# Side-chain changes in a minibinder against a WhiB family regulator

The target is a WhiB family redox-sensing transcriptional regulator from Streptosporangium.

Target sequence: MAIAAAIRTWHDDAECRGIDHYVFANDTEPLPDGRPRPPYDDEEAKRYCRRCPVRERCLKDALDRRDFHLTRGGLNSDELRAESRRRVRRAAAAR

Starting binder, 87 residues: NPPGSPDSPNSIIRANYLRREYKEARKKIIKQIKKDIKKGSTKKVIRDIKQLIIIDELIKLEDYDELNIAIDIFLVDVELDEEEDQQ

Here is the predicted structure of the unmutated complex.
């Protein structure tokens, strides 16, 4: 008998499960017709993150992997990069 | 699948984001090189030229993991230099 279910991870508990990934993408590429894309609005993504039972784990994962292209754990791309710089400064100061 | 899961098909989004970050970082490195030359800070000029060469090579190789790290290191360097200038 084949195993019917994949191994479960903390991602399975995420509030954003089943939501279009584009909601979370900090995409600035022009629209297909060449018009500029509106600035990314992170509000919908952050609403999911605020209700997410694994939000803190998600944030840690994004920072550990340097996955800054998506709104993760309540932080958009700019906010994730800023937090990453702070971690780099701490590591440099601790040498 | 949630964003960031192992099964997430977002590699194109990540590549586009990092190409944008590369372009912005490159502009800042060139500006920093000019600033360091004016100050006569030979060691910082060499550091910044090395960083420019590093990110140009990493984007060509499409080594986005190392590019992401290199950008962070440079942005911290600029941040520390700016703090030094404002003291």
């Amino acid at each position: 008998m084949a195993i019917a279910a994949a191994i479960r991870t903390w991602h399975d508990d995420a509030e954003c499960r089943g939501i279009d990934h584009y909601v979370f993408a900090n995409d600035t590429e022009p629209l297909p017709d060449g018009r500029p894309r509106p600035p990314y609005d992170d509000e919908e993504a952050k609403r999911y993150c605020r209700r997410c039972p694994v939000r803190e784990r998600c944030l840690k994962d994004a920072l550990d992997r340097r996955d800054f292209h998506l709104t993760r754990g309540g932080l958009n791309s700019d906010e994730l990069r800023a937090e990453s710089r702070r971690r780099v400064r701490r590591a440099a100061a601790a040498r | 699948n949630p964003p960031g899961s192992p099964d997430s098909p977002n590699s194109i989004i990540r590549a586009n984001y990092l190409r944008r970050e590369y372009k912005e970082a490159r502009k800042k490195i060139i500006k920093q090189i000019k600033k360091d030359i004016k100050k006569g800070s030979t060691k910082k000029v060499i550091r910044d030229i090395k960083q420019l060469i590093i990110i140009d090579e990493l984007i060509k190789l499409e080594d986005y993991d190392e590019l992401n790290i290199a950008i962070d290191i440079f942005l911290v360097d600029v941040e520390l230099d700016e703090e030094e200038d404002q003291q």

The site has an arginine-rich side, where target R66, R81, R85 and R89 meet helix 3 of the binder. Binder helix 1 lies across target loop residues from A25 to E29, along with F68 and H69, and reaches R81. The binder's N-terminal loop rests near target H11, C16 and H21.

All structures and changes in binding described here are computed, and none has been confirmed by measurement. Each mutant is built from the running best, initially the starting binder, and its mutations are carried forward only if it takes over that role. Mutations always refer to the binder.

## 1. P3L, V76I, E79Y

With P3L, V76I and E79Y, predicted binding is greatly reduced. Previously, loop residue P3 touches target C16, F24 and L70, while in helix 3, V76 lies against target R85, V88 and R89, and E79 pairs with R89. Tyrosine removes that negative charge, but the mutant cannot be placed reliably, so the cause remains open.

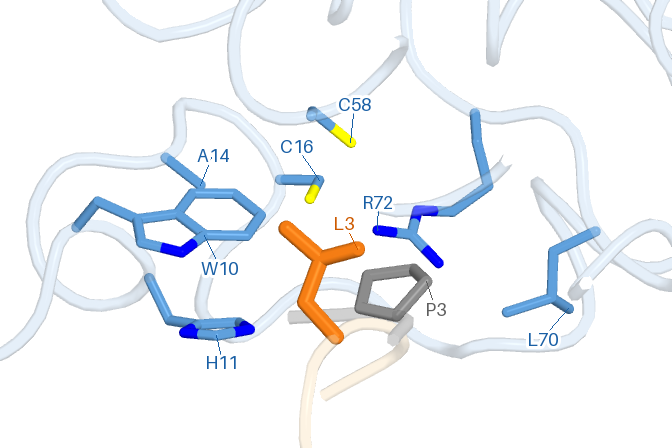
P3L near target H11, C16 and L70, with the old side chain gray, the new one orange and target residues blue. Dashes in these pictures mark polar contacts in a single prediction; a bond that most other predictions lack is treated as absent in the text.

## 2. E21D, V76S, L80I

Combining E21D, V76S and L80I gives much lower predicted affinity. Aspartate shortens the helix 1 acid that pairs with target R81, and isoleucine reshapes a contact with target R89. Serine offers less nonpolar surface to target V88 and favors a helix only modestly. Any of these could matter, and no dependable model of the complex emerges.

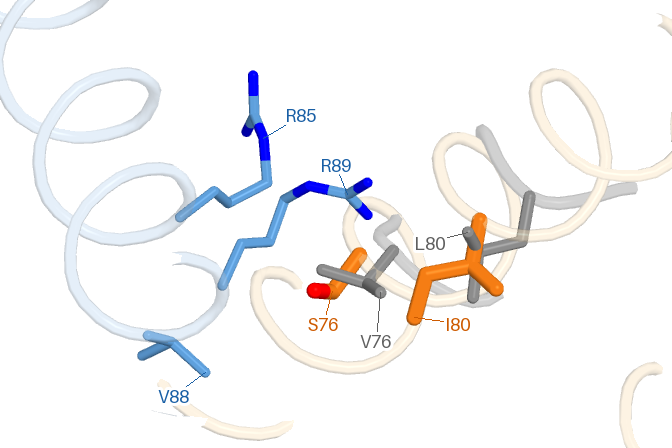
V76S and L80I beside target R85, V88 and R89.

## 3. L18N, E21D, I69M

The mutant carrying L18N, E21D and I69M is predicted to bind far more weakly. In the running best, L18 only grazes target R81, E21 forms a salt bridge with it, and I69 rests against target R66. E21D recurs here, but different companions and an uncertain binding mode prevent assigning it the loss.

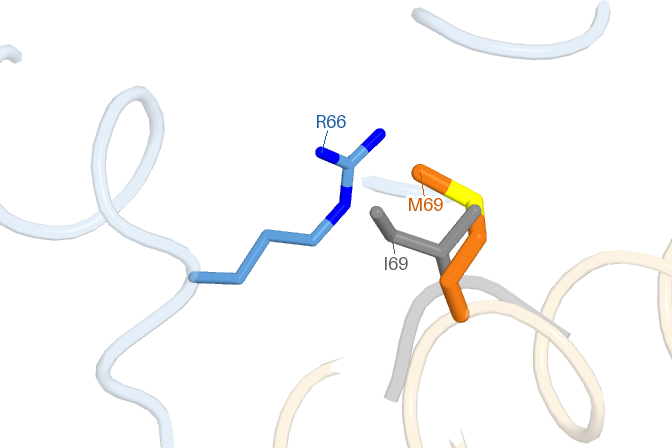
I69M beside target R66, with the mutant overlaid on the earlier pose.

## 4. P6R, R20I, L80F

P6R, R20I and L80F together weaken the modelled interaction. R6 loses the proline's contact with target H11, and I20 keeps little of the contact with target T28. F80 retains target R89 and reaches A92, but the added surface apparently fails to offset these losses and that of the salt bridge from binder R14 to target D67.

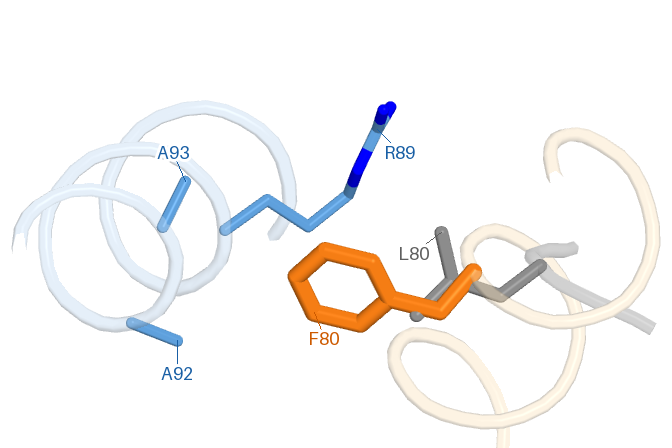
L80F with target R89, A92 and A93.

## 5. L18E, E21H, E79Y

After L18E, E21H and E79Y, the modelled interface deteriorates. E18 gains a salt bridge to target R81, while H21 of the binder trades one for a hydrogen bond and packing. Y79 merely leans on target R89, and binder E83 also loses its pairing there. Leaving R89 without acidic partners may cost more than E18 supplies.

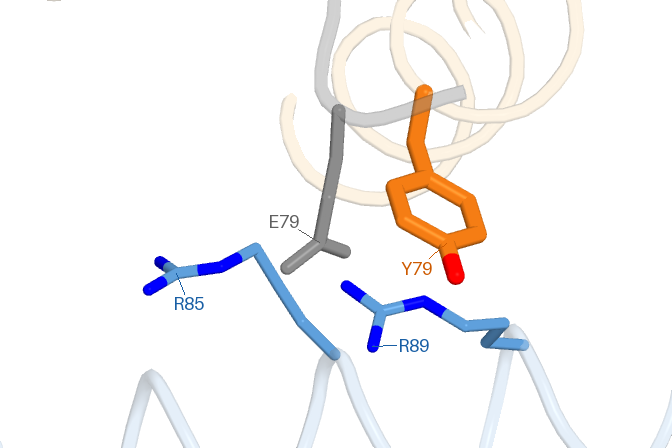
E79Y near target R85 and R89.

## 6. G4Q, E83W

Introducing G4Q and E83W lowers predicted affinity. Neither new side chain settles against the target: the faint loop contacts of G4 disappear, as does the salt bridge from E83 to target R89. Binder P2 and P3 also lose contacts, so a disturbed loop is as plausible an explanation as the missing charge.

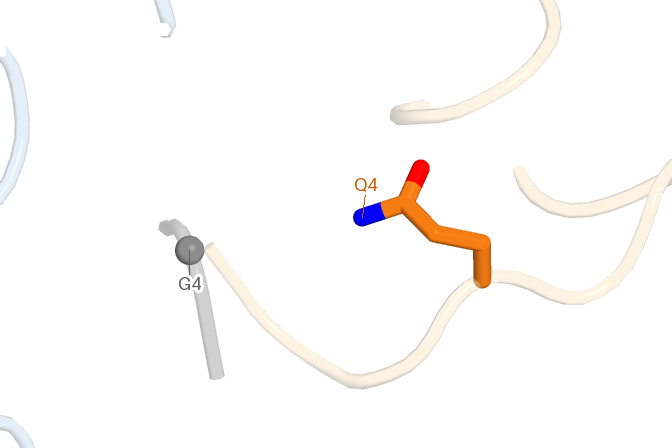
G4Q, with the old binder overlaid on the new pose and no target residue close enough to draw.

## 7. N1Q, R20L, I71E

N1Q, R20L and I71E are predicted to weaken binding severely. Beforehand, N1 makes a backbone hydrogen bond to target H21, R20 touches target T28, and I71 brushes target R81. Replacing a hydrophobic helix residue with glutamate might disturb the binder's own packing, but the complex is too uncertain to tell.

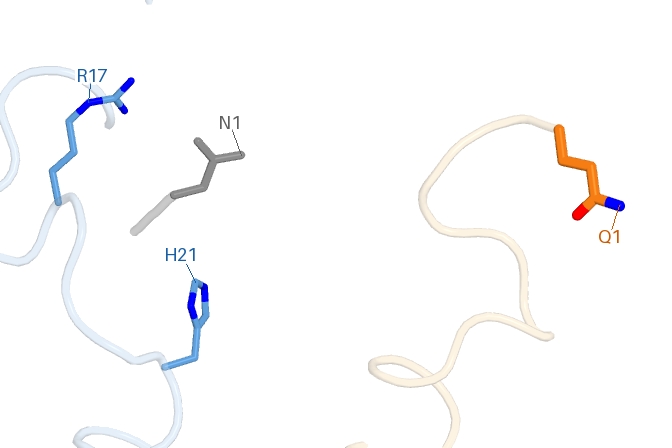
N1Q near target R17 and H21, with the mutant overlaid on the earlier pose.

## 8. N16R, D48N, N68D

With N16R, D48N and N68D, predicted binding is improved. R16 in helix 1 keeps the contact with target E29 and adds a salt bridge to D27. In helix 3, D68 is similar in shape to the asparagine it replaces, but its charge allows salt bridges to target R66 and R81. Position 48, in helix 2, makes no lasting target contact before or after.

Matching local charge on both sides of the site probably explains the gain. This mutant becomes the running best, and all three mutations are carried forward.

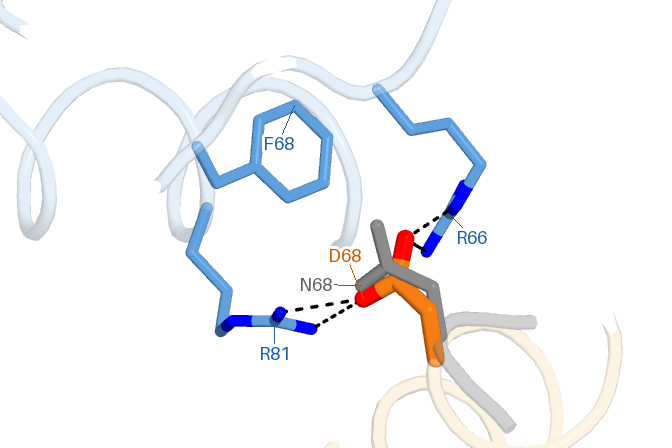
N68D among target R66, F68 and R81.

## 9. R16N, D68N

The reversions R16N and D68N make the modelled interaction weaker. N16 still touches target E29 and N68 hydrogen-bonds to target R66 and R81, but their salt bridges vanish. Because N48 remains, D48N alone cannot account for the earlier gain. The charged pair matters, although its members are not separated.

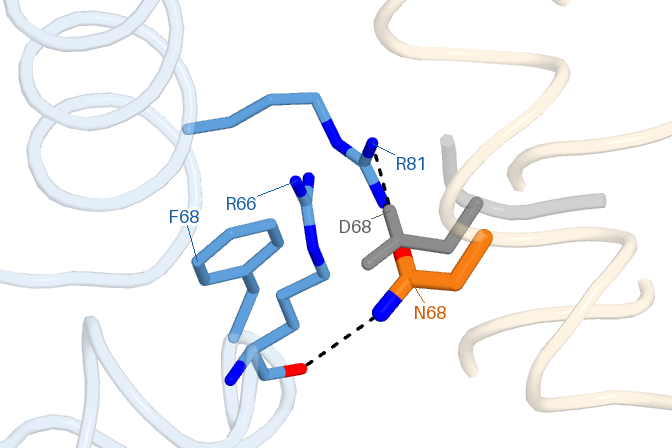
D68N with target R66, F68 and R81.

## 10. N10Q, R16K

Predicted affinity is lower with N10Q and R16K. The longer Q10 loses the hydrogen bond to target H69. K16 stays positive, yet misses target D27 and scarcely reaches E29. Both mutations look conservative, which suggests that side-chain length and geometry count at one or both positions.

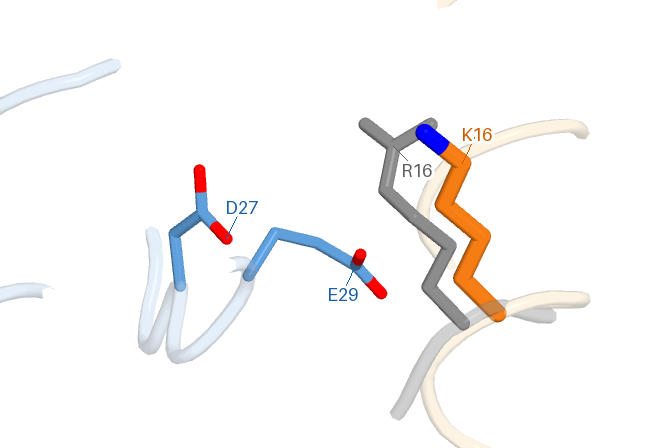
R16K near target D27 and E29.

## 11. I13H, E21D

I13H with E21D sharply reduces predicted binding. I13 spans target A25, D27 and H69, whereas the more polar histidine retains only H69. D21 still pairs with target R81, but binder R20 loses its hydrogen bond to the backbone of target N26. Poorer seating of helix 1 is a possible cause, though neither mutation is isolated.

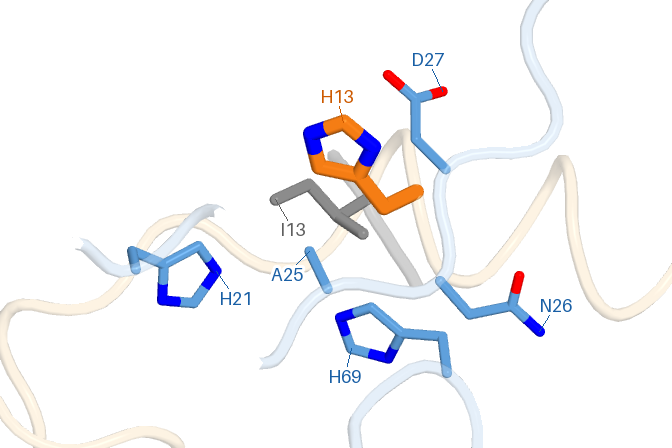
I13H near target A25, D27 and H69.

## 12. E21S, I69L

E21S and I69L leave predicted binding essentially unchanged. L69 takes over the contact with target R66, while S21 gives up the salt bridge to target R81. That bridge therefore seems dispensable here, perhaps because binder D68 also pairs with R81. Neither mutation is kept.

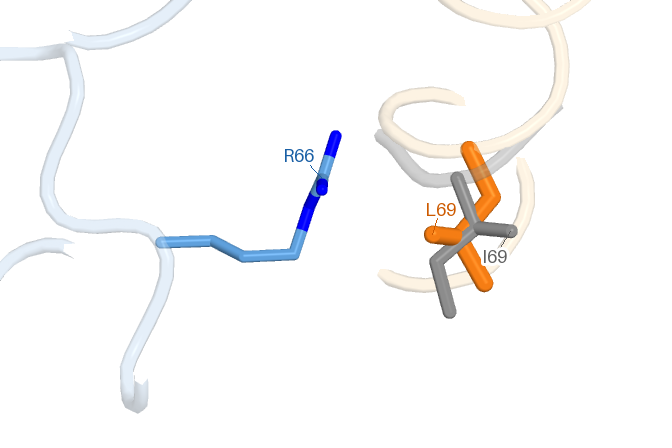
I69L against target R66.

## 13. I71W, L75E

The helix 3 mutations I71W and L75E make the modelled interaction much weaker. I71 had lain at the edge of target R81, and L75 against R85. An acid near arginine looks attractive, but it removes leucine's nonpolar surface, and tryptophan needs considerable room. Without a trustworthy structure, both explanations are tentative.

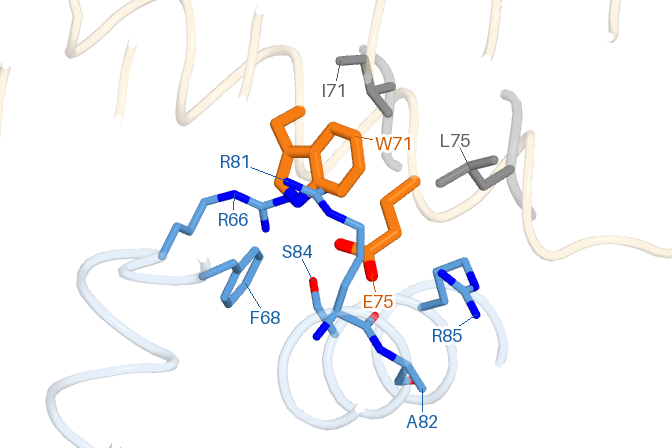
L75E and I71W near target R66, R81 and R85, with the mutant overlaid on the earlier pose.

## 14. P2H, R14Y, L75F

For P2H, R14Y and L75F, predicted binding is reduced. H2 leaves target H11, A14 and R17 for H21 and F24, keeping C16. Y14 stays against target H69 but lacks the arginine's hydrogen bond to the backbone of target R66. F75 preserves the contact with target R85, so the loop rearrangement or the lost bond seems the likelier cause.

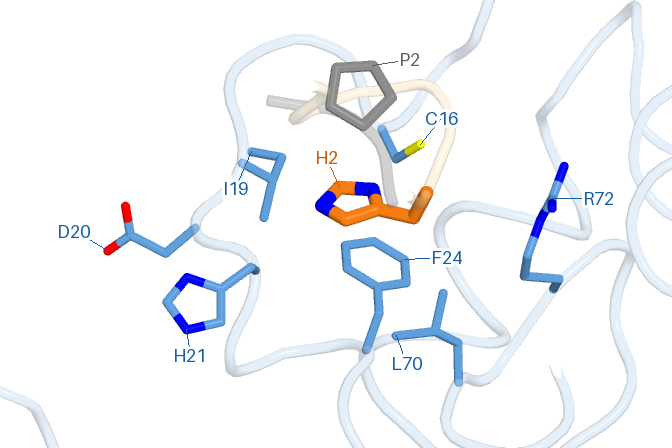
P2H near target C16, H21 and F24, with the old binder overlaid on the new pose.

## 15. G4A, I13L, R16Y

G4A, I13L and R16Y cause a large drop in predicted affinity, with no reliable binding mode. Tyrosine cannot reproduce the salt bridge from R16 to target D27. Leucine also changes the branching beside target A25 and H69, and alanine restricts a lightly contacting loop. Their individual effects are unresolved.

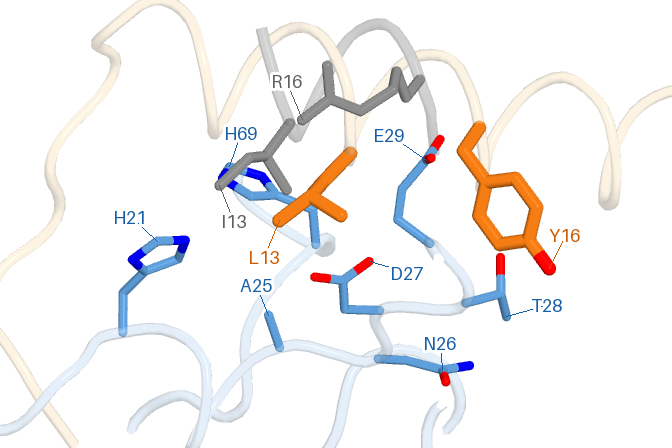
I13L and R16Y near target A25, D27, E29 and H69.

## 16. G4D, R14Y, I71Y

The modelled interface deteriorates greatly with G4D, R14Y and I71Y, and the binder shifts position. D4 finds no stable partner, Y14 keeps target H69 but loses the bond to the R66 backbone, and Y71 now presses against target R81. Binder P2 also leaves target H11, A14 and C16. Added bulk or an altered loop may drive the displacement.

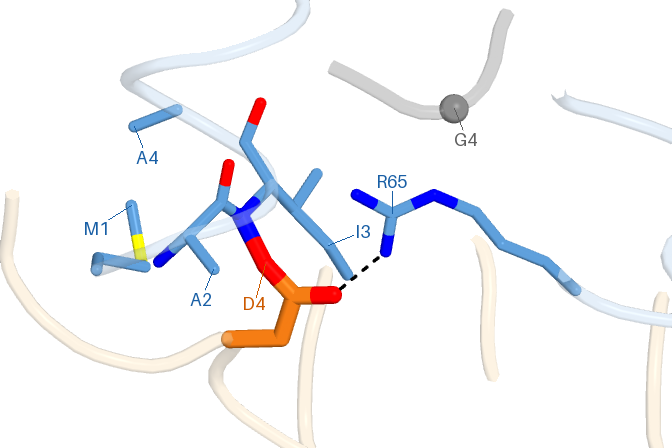
G4D near target M1 to A4 and R65, with the old binder overlaid on the new pose.

## 17. P2N, E66T

P2N and E66T are predicted to strengthen binding. Of the proline's partners, N2 keeps only target H11, and helix 3 position 66 has no persistent target contact in either form. These local contacts do not explain the gain. Elsewhere, binder E21 and D72 acquire salt bridges to target R85, which may help, although binder K28 brings a like charge nearby. Both mutations are kept in the new running best.

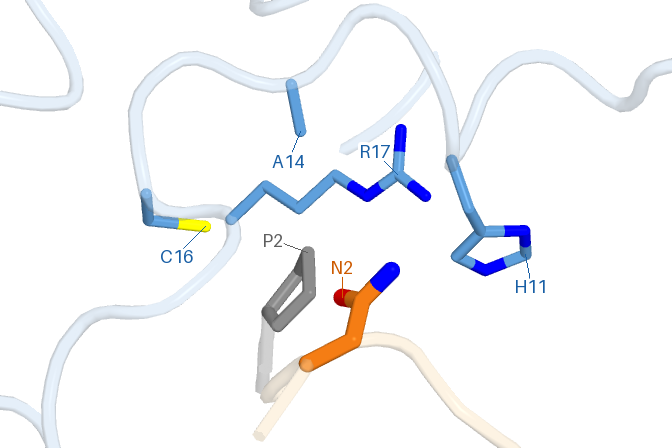
P2N near target H11, A14, C16 and R17.

## What this target favors

The best design overall is mutant 17, carrying P2N, N16R, D48N, E66T and N68D. Its predicted binding is far stronger than that of the starting binder, and its interface is modelled with confidence.

Final sequence: NNPGSPDSPNSIIRARYLRREYKEARKKIIKQIKKDIKKGSTKKVIRNIKQLIIIDELIKLEDYDTLDIAIDIFLVDVELDEEEDQQ

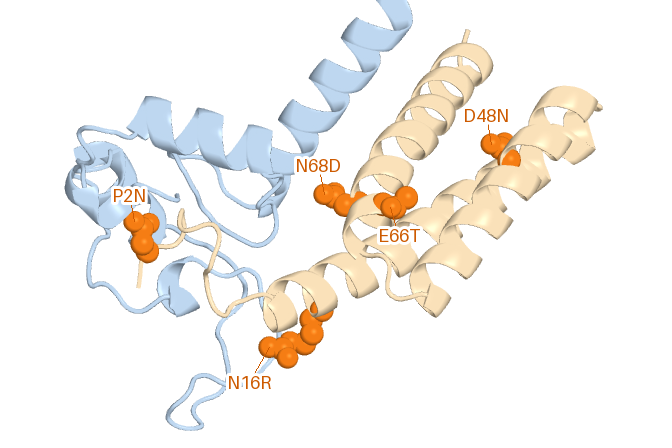
The final complex, with the target pale blue, the binder pale orange and side chains that differ from the start as orange spheres.

The predictions favor charge matched to each part of the site. The best support is for binder R16, facing target D27, together with D68, between target R66 and R81. Binder D72 and E83 extend the acidic face toward target R85 and R89. E21 joins in, although serine is tolerated there alongside I69L.

The favored design also has aliphatic side chains at binder positions 69, 75, 76 and 80, lying along the target's arginines and V88. Toward the target loops, N10 hydrogen-bonds to H69, I13 covers A25 and H69, Y17 rests on F68 and H69, and R20 bonds to N26. Several of these positions are never varied, so their role is inferred from contacts alone.

The predictions disfavor mutants that remove acids near target R89, replace binder G4, I13, R16 or R20, put aspartate at 21, or put a bulky aromatic or an acid at 71. Each warning comes from combined mutations, so it marks a risk without establishing a single cause.